Q: What is the target, and where does the binder sit?

A: It is a PsbP C-terminal domain-containing protein from Flavobacterium. The site is mostly beta strands and neighbouring loops, met by a two-helix, 65-residue minibinder. The structures here are predicted, and every verdict on binding is computed from them rather than measured.

Q: The target sequence is: MILLFITGCGFAQNKLVNTSSADTLKISSHKEFGYSIKPPVWFKEKISQDNIYGGTFPAIDQIENAVIITGFKKTDFTSFEDFTRIYITGNTFGKPALFSKEHIWYGRNEYDLKKIPHGVSSRVFTFYKNKIYHNQFVLLETSNAFLFINFCATPETYDKNFTKFTEFLESIITE

The starting binder is: NSYTKAELKIMFNEMLAYFMINLNEILEESDDDDDDDEDEIVEKIYKPIMKFFNKMIEKVEKEEQ

The predicted pose of the binder on its target:
Amino acid sequence: MILLFITGCGFAQNKLVNTSSADTLKISSHKEFGYSIKPPVWFKEKISQDNIYGGTFPAIDQIENAVIITGFKKTDFTSFEDFTRIYITGNTFGKPALFSKEHIWYGRNEYDLKKIPHGVSSRVFTFYKNKIYHNQFVLLETSNAFLFINFCATPETYDKNFTKFTEFLESIITE
Amino acid sequence: NSYTKAELKIMFNEMLAYFMINLNEILEESDDDDDDDEDEIVEKIYKPIMKFFNKMIEKVEKEEQ
Repeated sequence: MILLFITGCGFAQNKLVNTSSADTLKISSHKEFGYSIKPPVWFKEKISQDNIYGGTFPAIDQIENAVIITGFKKTDFTSFEDFTRIYITGNTFGKPALFSKEHIWYGRNEYDLKKIPHGVSSRVFTFYKNKIYHNQFVLLETSNAFLFINFCATPETYDKNFTKFTEFLESIITE
Repeated sequence: NSYTKAELKIMFNEMLAYFMINLNEILEESDDDDDDDEDEIVEKIYKPIMKFFNKMIEKVEKEEQ
């Protein structure tokens, strides 16, 4: 599924053509995971598959912040609390990290989730290849899925793009 | 100590985000010599990431059978 989108005809055509449709808004439907999205016109879509959706924000200082949505079947977890435990504790489940050691939750509920029945959100510091990233993780429940939404920024670009991130979040229509 | 399918999907999400936020820097470091380097670098980095995670997910799916 992920491979099909990535390895389809013309690598650059399938993943880097999102801006060619910037003037024509389109809805991306992920009904198996209980959502659809009509992204803001400034959003540069890079990937859209059944269980994953994402792309980049307009550049700030030549850095394009990213957001990725991953959908999970509710049957993969015993509850929404079980789903959120991974990111609340910053735990690698007693296993060696593949590329990030631990996540540090900085604050809670930076985004107002009133429109979404269940949700947890926080600014999270992550570490990759000796760089610190400032993320907003949003974990939420839809009618038939759990969603992990990862806004990834640098320390310098996080605050500058956060309003755009909240606009992106509000473009998601959950069921 | 193996990762579950769900844990691998979470890690893949994070890896994609790191790739996307760093893509302009990666392209800038390699763009001084050849216009085709952009497509080659994206393929050299993006394809191995996808291949790695798909391989790990397939391994977990076989173990669940």

What happens with the binder changes p.Phe12Trp + p.Glu25Gln + p.Tyr46Phe?

A: Predicted affinity holds about level, so the start remains the incumbent, the best design so far. In helix 1, Trp12 still rests on target Ile52, while neutral Gln25 gives up a salt bridge to target Lys131. In helix 2, position 46 goes from grazing target Ile47 to meeting target Phe11.

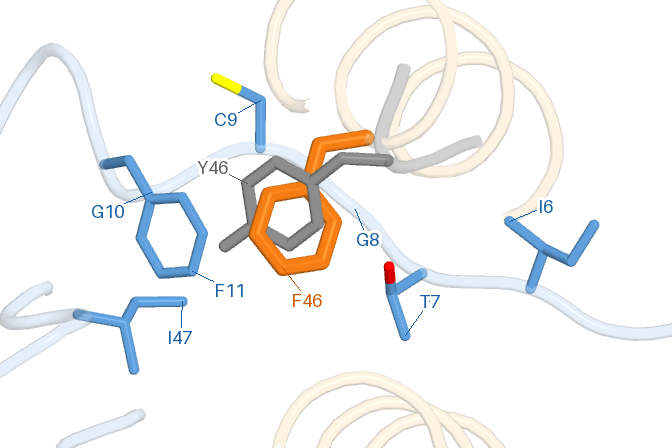
The p.Tyr46Phe change near target Phe11 and Ile47, with the old side chain gray, the new one orange and target residues blue. Only one of the repeated predictions is pictured each time, with dashes for its possible hydrogen bonds; some don't hold up in repeat predictions, and the text doesn't count them.

Q: What about p.Asn13Gln + p.Tyr18Phe + p.Met20Asn?

A: Predicted affinity falls sharply, and the binder cannot be placed reliably. In the incumbent, Asn13 hydrogen-bonds to the target's Thr70, Asn150 and Ile68 backbone, Tyr18 to target Thr126, and Met20 lies against target Lys46, Gly55, Thr56 and Ile68. A longer amide at 13 or a polar one at 20 could spoil that fit.

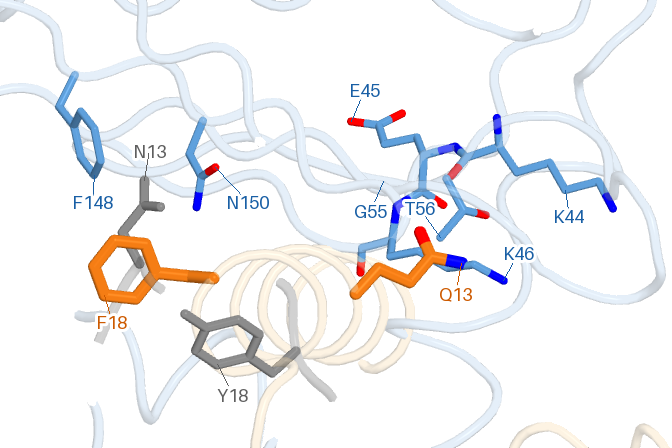
The changes p.Tyr18Phe and p.Asn13Gln, overlaid on the earlier pose, with target Lys46, Phe148 and Asn150.

Q: And p.Glu7Asp + p.Ile10Gln + p.Ala17Glu?

A: This variant comes out far behind in the prediction, with no dependable placement. Binder Glu7 normally pairs with target Lys95, Ile10 touches target Phe72 and Tyr87, and Ala17 sits on target Cys152. Larger or more polar side chains probably suit those last two nonpolar spots poorly, though no change is isolated.

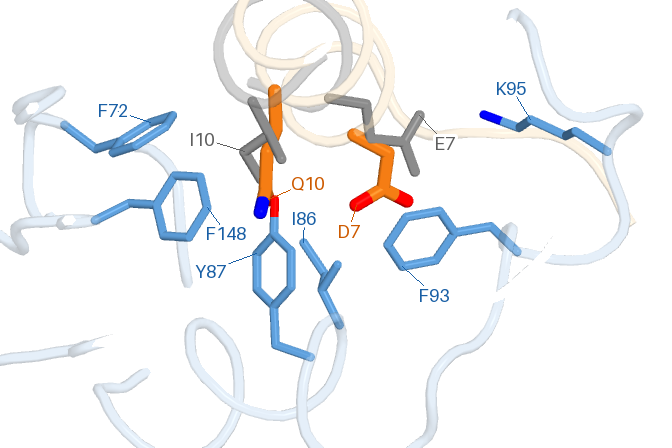
The changes p.Ile10Gln and p.Glu7Asp, overlaid on the earlier pose, with target Phe72, Tyr87 and Lys95.

Q: How does p.Tyr3Gln + p.Glu14Asp + p.Asn24Gln fare?

A: Predicted affinity falls. In the binder's opening loop, Gln3 loses tyrosine's contacts with target Lys95, Pro96 and Leu98, and in helix 1, Gln24 loses hydrogen bonds to target Gln62 and Glu64. The binder shifts, and Asp14 bonds to target Asn150 as well as His103, apparently too little compensation.

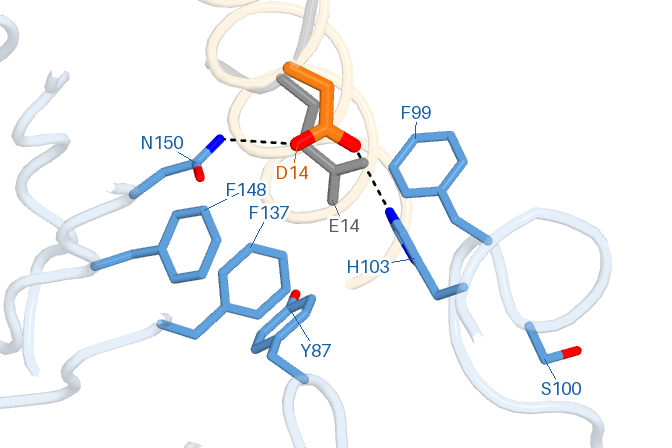
The p.Glu14Asp change with target Phe99, His103 and Asn150.

Q: What of p.Glu14Ser + p.Tyr18Phe + p.Asn54Leu?

A: The prediction is roughly a tie, and the incumbent stays. In a shifted pose, Ser14 trades the hydrogen bond to target His103 for contact with target Phe99. Binder Phe18 loses the bond to target Thr126 but still meets target Tyr128, Tyr133 and Cys152, suggesting the ring matters more than the hydroxyl. Position 54 stays off the interface.

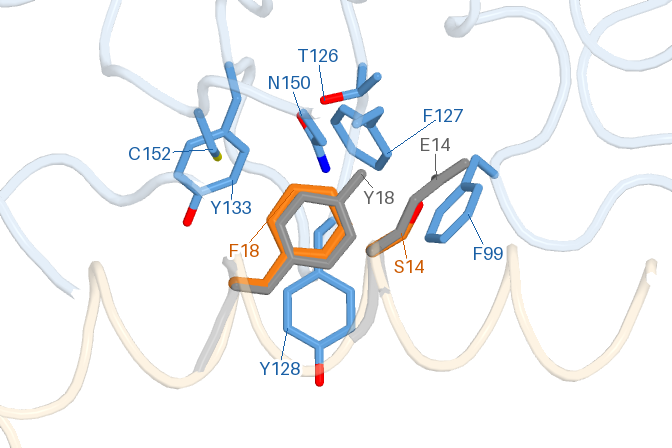
The changes p.Tyr18Phe and p.Glu14Ser with target Phe99, Thr126, Tyr128 and Tyr133.

Q: What does p.Asn24Tyr do?

A: Predicted affinity rises, making this the incumbent. Binder Tyr24 drops the hydrogen bond to the target's Gln62 backbone, keeps one to target Glu64, and lies against both residues. That added surface may explain the gain, although the pose also moves, pairing binder Glu38 with target Lys44.

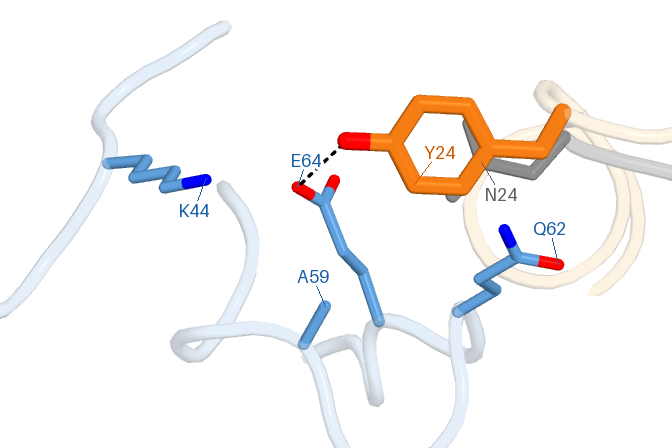
The p.Asn24Tyr change with target Lys44, Gln62 and Glu64.

Q: On that background, what about p.Asp35Glu + p.Glu38Asp + p.Ile41Leu?

A: It comes out far behind in the prediction. In helix 2, Glu38 bridges target Lys44 and Lys46, whereas the shorter Asp38 reaches only Lys46. Positions 35 and 41 have no lasting contact before or after. Reduced reach may contribute, along with binder Met20 and Met50 leaving target Ile47.

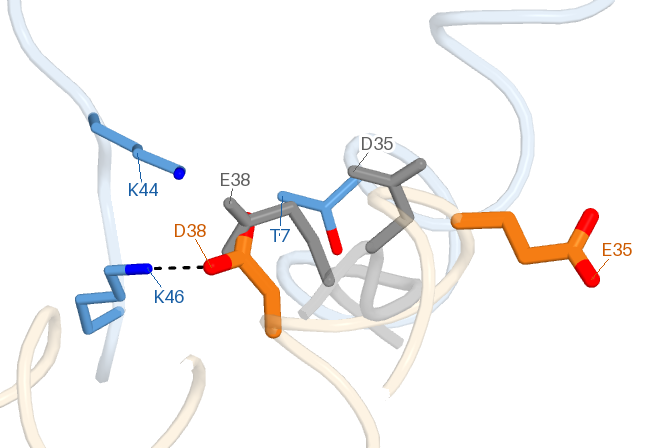
The changes p.Glu38Asp and p.Asp35Glu near target Lys44 and Lys46, with the old binder overlaid on the new pose.

Q: And p.Glu7Asp + p.Tyr18Gln + p.Asp32Ala?

A: Predicted affinity falls steeply, leaving the pose uncertain. Glutamine removes the ring that both tyrosine and phenylalanine set against target Tyr128, Tyr133 and Cys152, a plausible cause. Shortening binder Glu7 may also disturb its bridge to target Lys95; the binder's loop residue Asp32 has no regular contact to lose.

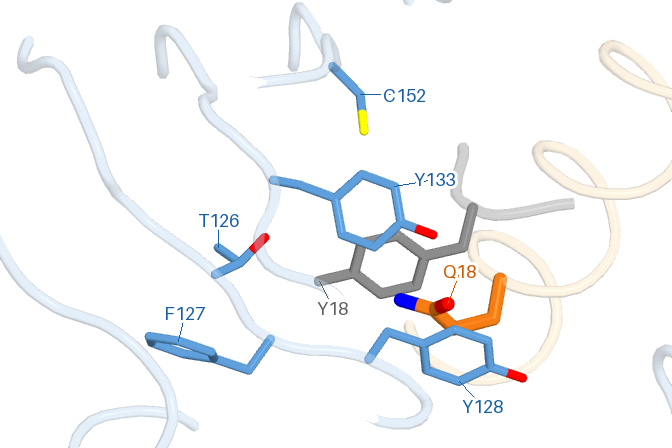
The p.Tyr18Gln change, overlaid on the earlier pose, with target Tyr128, Tyr133 and Cys152.

Q: How about p.Glu38Arg?

A: This variant lands far behind in the prediction, without a trustworthy pose. It puts a positive charge where glutamate pairs with target Lys44 and Lys46, so repulsion is a likely reason.

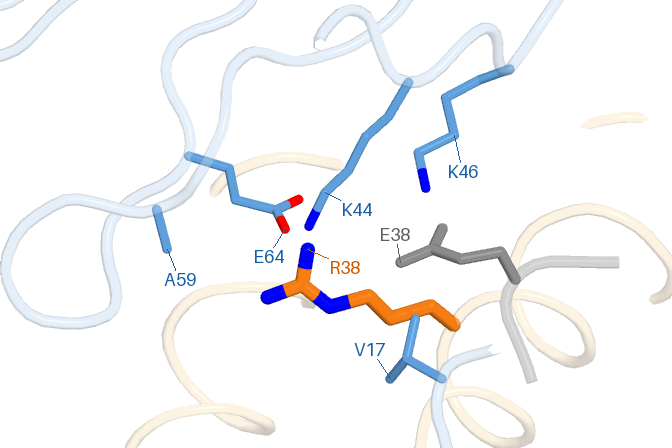
The p.Glu38Arg change, overlaid on the earlier pose, with target Lys44, Lys46 and Glu64.

Q: What follows from p.Met20Leu + p.Asp32Ser + p.Met50Lys?

A: It comes out ahead in the prediction, and all three changes carry forward. Binder Leu20 remains nonpolar against target Lys46, Ile47, Gly55 and Ile68, though it leaves target Thr56 and Ala66. In helix 2, Lys50 exchanges methionine's contacts with target Ile47, Gln49 and Ile52 for a salt bridge to target Asp50. Position 32 stays clear of the target. The charge pair may help, but the credit cannot be divided.

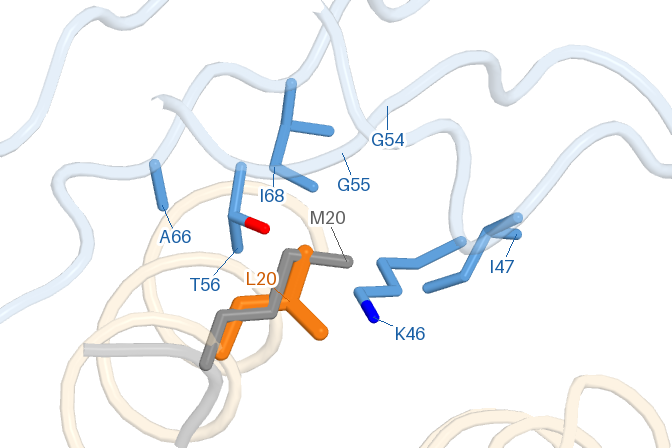
The p.Met20Leu change with target Lys46, Ile47, Gly55 and Ile68.

Q: What about p.Lys50Arg?

A: Predicted affinity falls a long way, and no reliable pose emerges. Arginine keeps the charge that lysine offers target Asp50, so its bulkier tip might fit badly, but the contacts do not establish that.

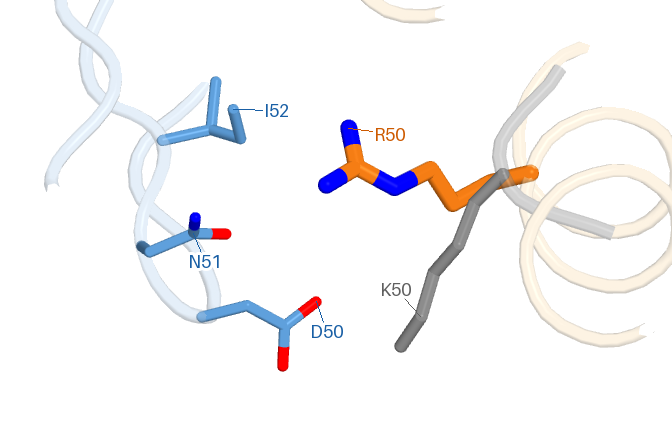
The p.Lys50Arg change, overlaid on the earlier pose, with target Asp50, Asn51 and Ile52.

Q: And p.Met11Tyr + p.Phe12Asp + p.Glu25Asp?

A: The prediction puts it far behind. Position 11 still touches target Leu98, but Asp12 loses target Ile52 and Asp25 loses target Lys131. Since an earlier variant sheds that salt bridge and stays level, replacing the ring at 12 with a charge is the stronger suspect.

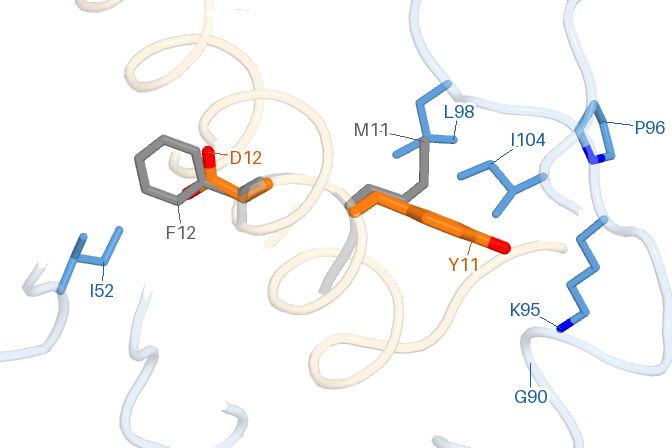
The changes p.Met11Tyr and p.Phe12Asp with target Ile52 and Leu98.

Q: What does p.Ser2Ala do?

A: Predicted affinity falls sharply, and the placement becomes doubtful. Binder Ser2, in the opening loop, only brushes target Lys95, so the contacts do not explain this.

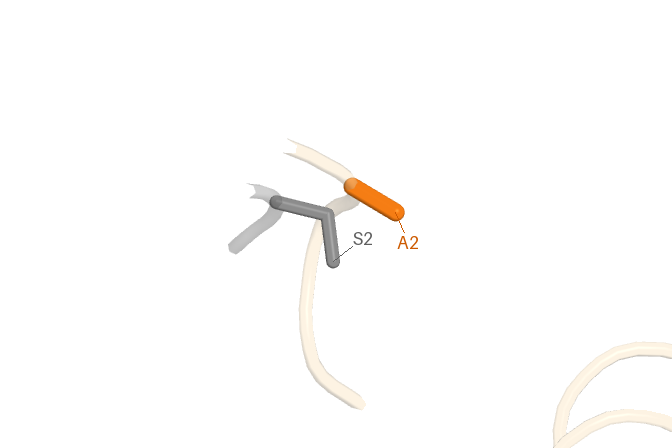
The p.Ser2Ala change, with no target residue near enough to draw.

Q: How does p.Glu7Ile fare?

A: It too comes out far behind in the prediction, with no settled pose. Isoleucine cannot form glutamate's salt bridge to target Lys95, which may matter in this incumbent.

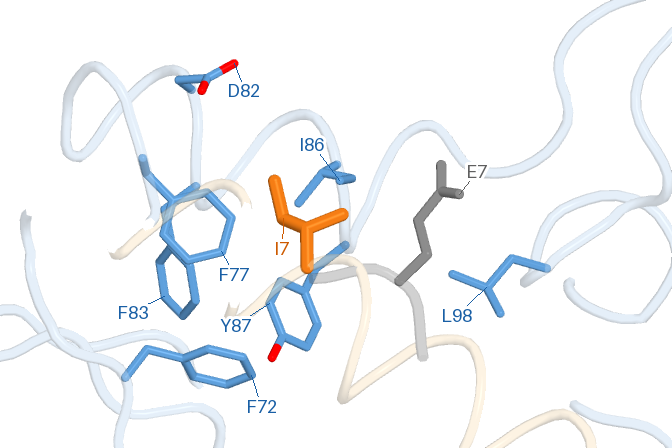
The p.Glu7Ile change, overlaid on the earlier pose, with target Phe72, Ile86 and Leu98.

Q: What of p.Asn13Phe + p.Glu14Asp + p.Tyr46Phe?

A: Predicted affinity falls heavily. Binder Phe13 touches target Ile52 and Thr70 but cannot reproduce asparagine's hydrogen bonds, and Asp14 meets target His103 without bonding. As the pose shifts, Phe46 loses tyrosine's hydrogen bond to target Asp50 and its contacts with target Ile47, Gln49 and Ile52. The lost polar anchors plausibly share the blame.

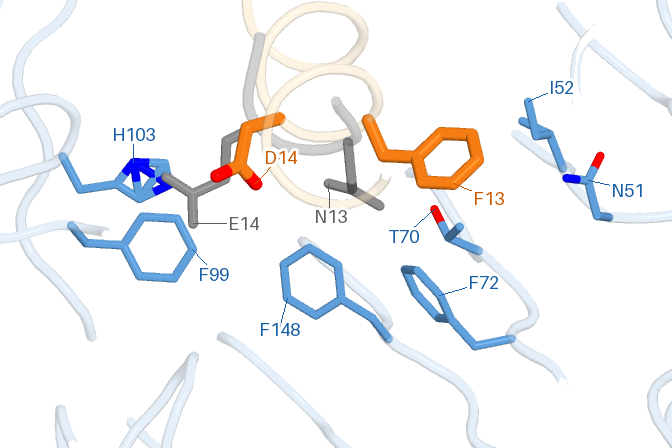
The changes p.Asn13Phe and p.Glu14Asp with target Ile52, Thr70 and His103.

Q: And p.Tyr24Pro + p.Leu27Ala + p.Asp35Glu?

A: Predicted affinity rises, and this becomes the incumbent. Binder Pro24 still lies against target Gln62 and Glu64 without tyrosine's hydrogen bond, suggesting packing suffices there. Position 27 remains off the interface. The longer Glu35 newly reaches target Lys44, while binder Glu38 and Asp39 pair with target Lys46. These bridges may drive the gain, though p.Asp35Glu makes no such contact in its earlier combination.

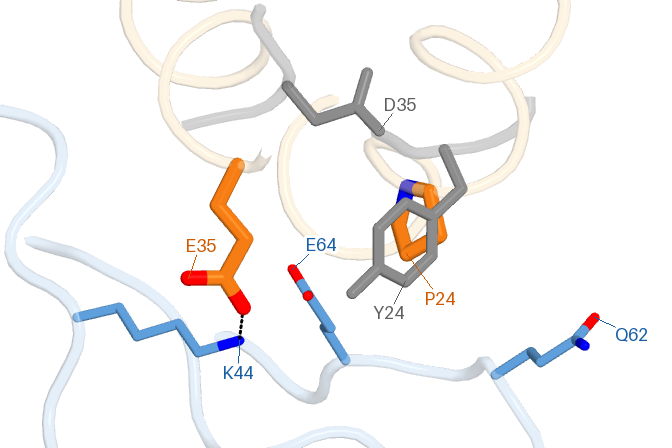
The changes p.Tyr24Pro and p.Asp35Glu with target Lys44, Gln62 and Glu64.

Q: What about p.Phe12Thr + p.Tyr46Phe + p.Lys50His?

A: That variant comes out far behind in the prediction. Binder Thr12 leaves target Ile52, Phe46 retains only target Ile47, and His50 turns to target Ile47, Gln49 and Ile52. Both links to target Asp50 vanish, which, with the lost ring at 12, could account for the drop.

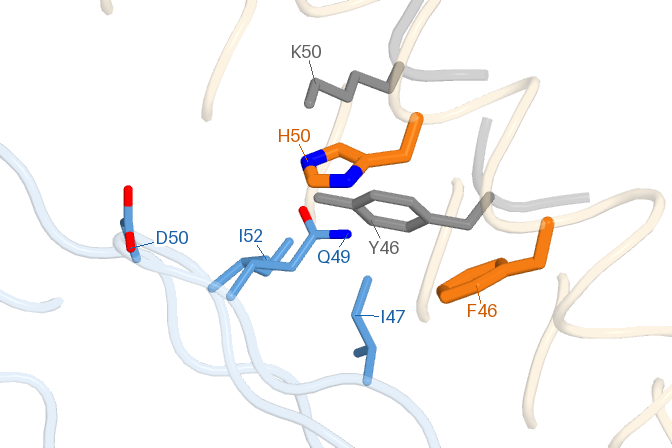
The changes p.Tyr46Phe and p.Lys50His with target Ile47, Gln49, Asp50 and Ile52.

Q: Which design is best overall?

A: The one carrying p.Met20Leu + p.Asn24Pro + p.Leu27Ala + p.Asp32Ser + p.Asp35Glu + p.Met50Lys. It comes out far ahead of the start in the prediction, with a confidently modelled interface.

Its sequence is: NSYTKAELKIMFNEMLAYFLINLPEIAEESDSDDEDDEDEIVEKIYKPIKKFFNKMIEKVEKEEQ

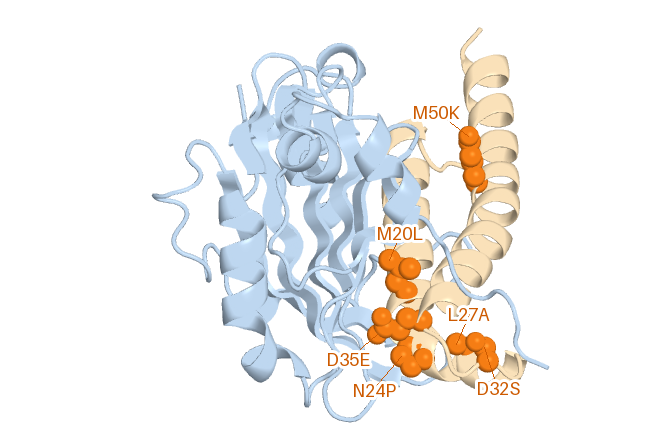
The whole final complex, with the target pale blue, the binder pale orange and side chains that differ from the start as orange spheres.

Q: What does this target want from a binder?

A: The predictions favor a mostly nonpolar face on helix 1: Ile10 against target Phe72 and Phe148, an aromatic at 12 on target Ile52, small Ala17 on target Cys152, and a ring at 18 against target Tyr128 and Tyr133. Binder Leu16 and Leu20 cover target Ile68, Ile21 meets target Ile63 and Tyr133, and position 24 rests on target Gln62 and Glu64. Within that face, Asn13 supplies hydrogen bonds to the target's strands.

On helix 2, they favor acids at 35, 38 and 39 facing target Lys44 and Lys46, with binder Tyr46 and Lys50 engaging target Asp50.

The single changes to avoid are p.Glu38Arg, p.Lys50Arg, p.Glu7Ile and p.Ser2Ala, so even mild-looking swaps can cost predicted affinity. With less certainty, because the changes come in groups, the predictions also disfavor enlarging Asn13, removing the rings at 12 and 18, and putting polar side chains at 10, 17 or 20.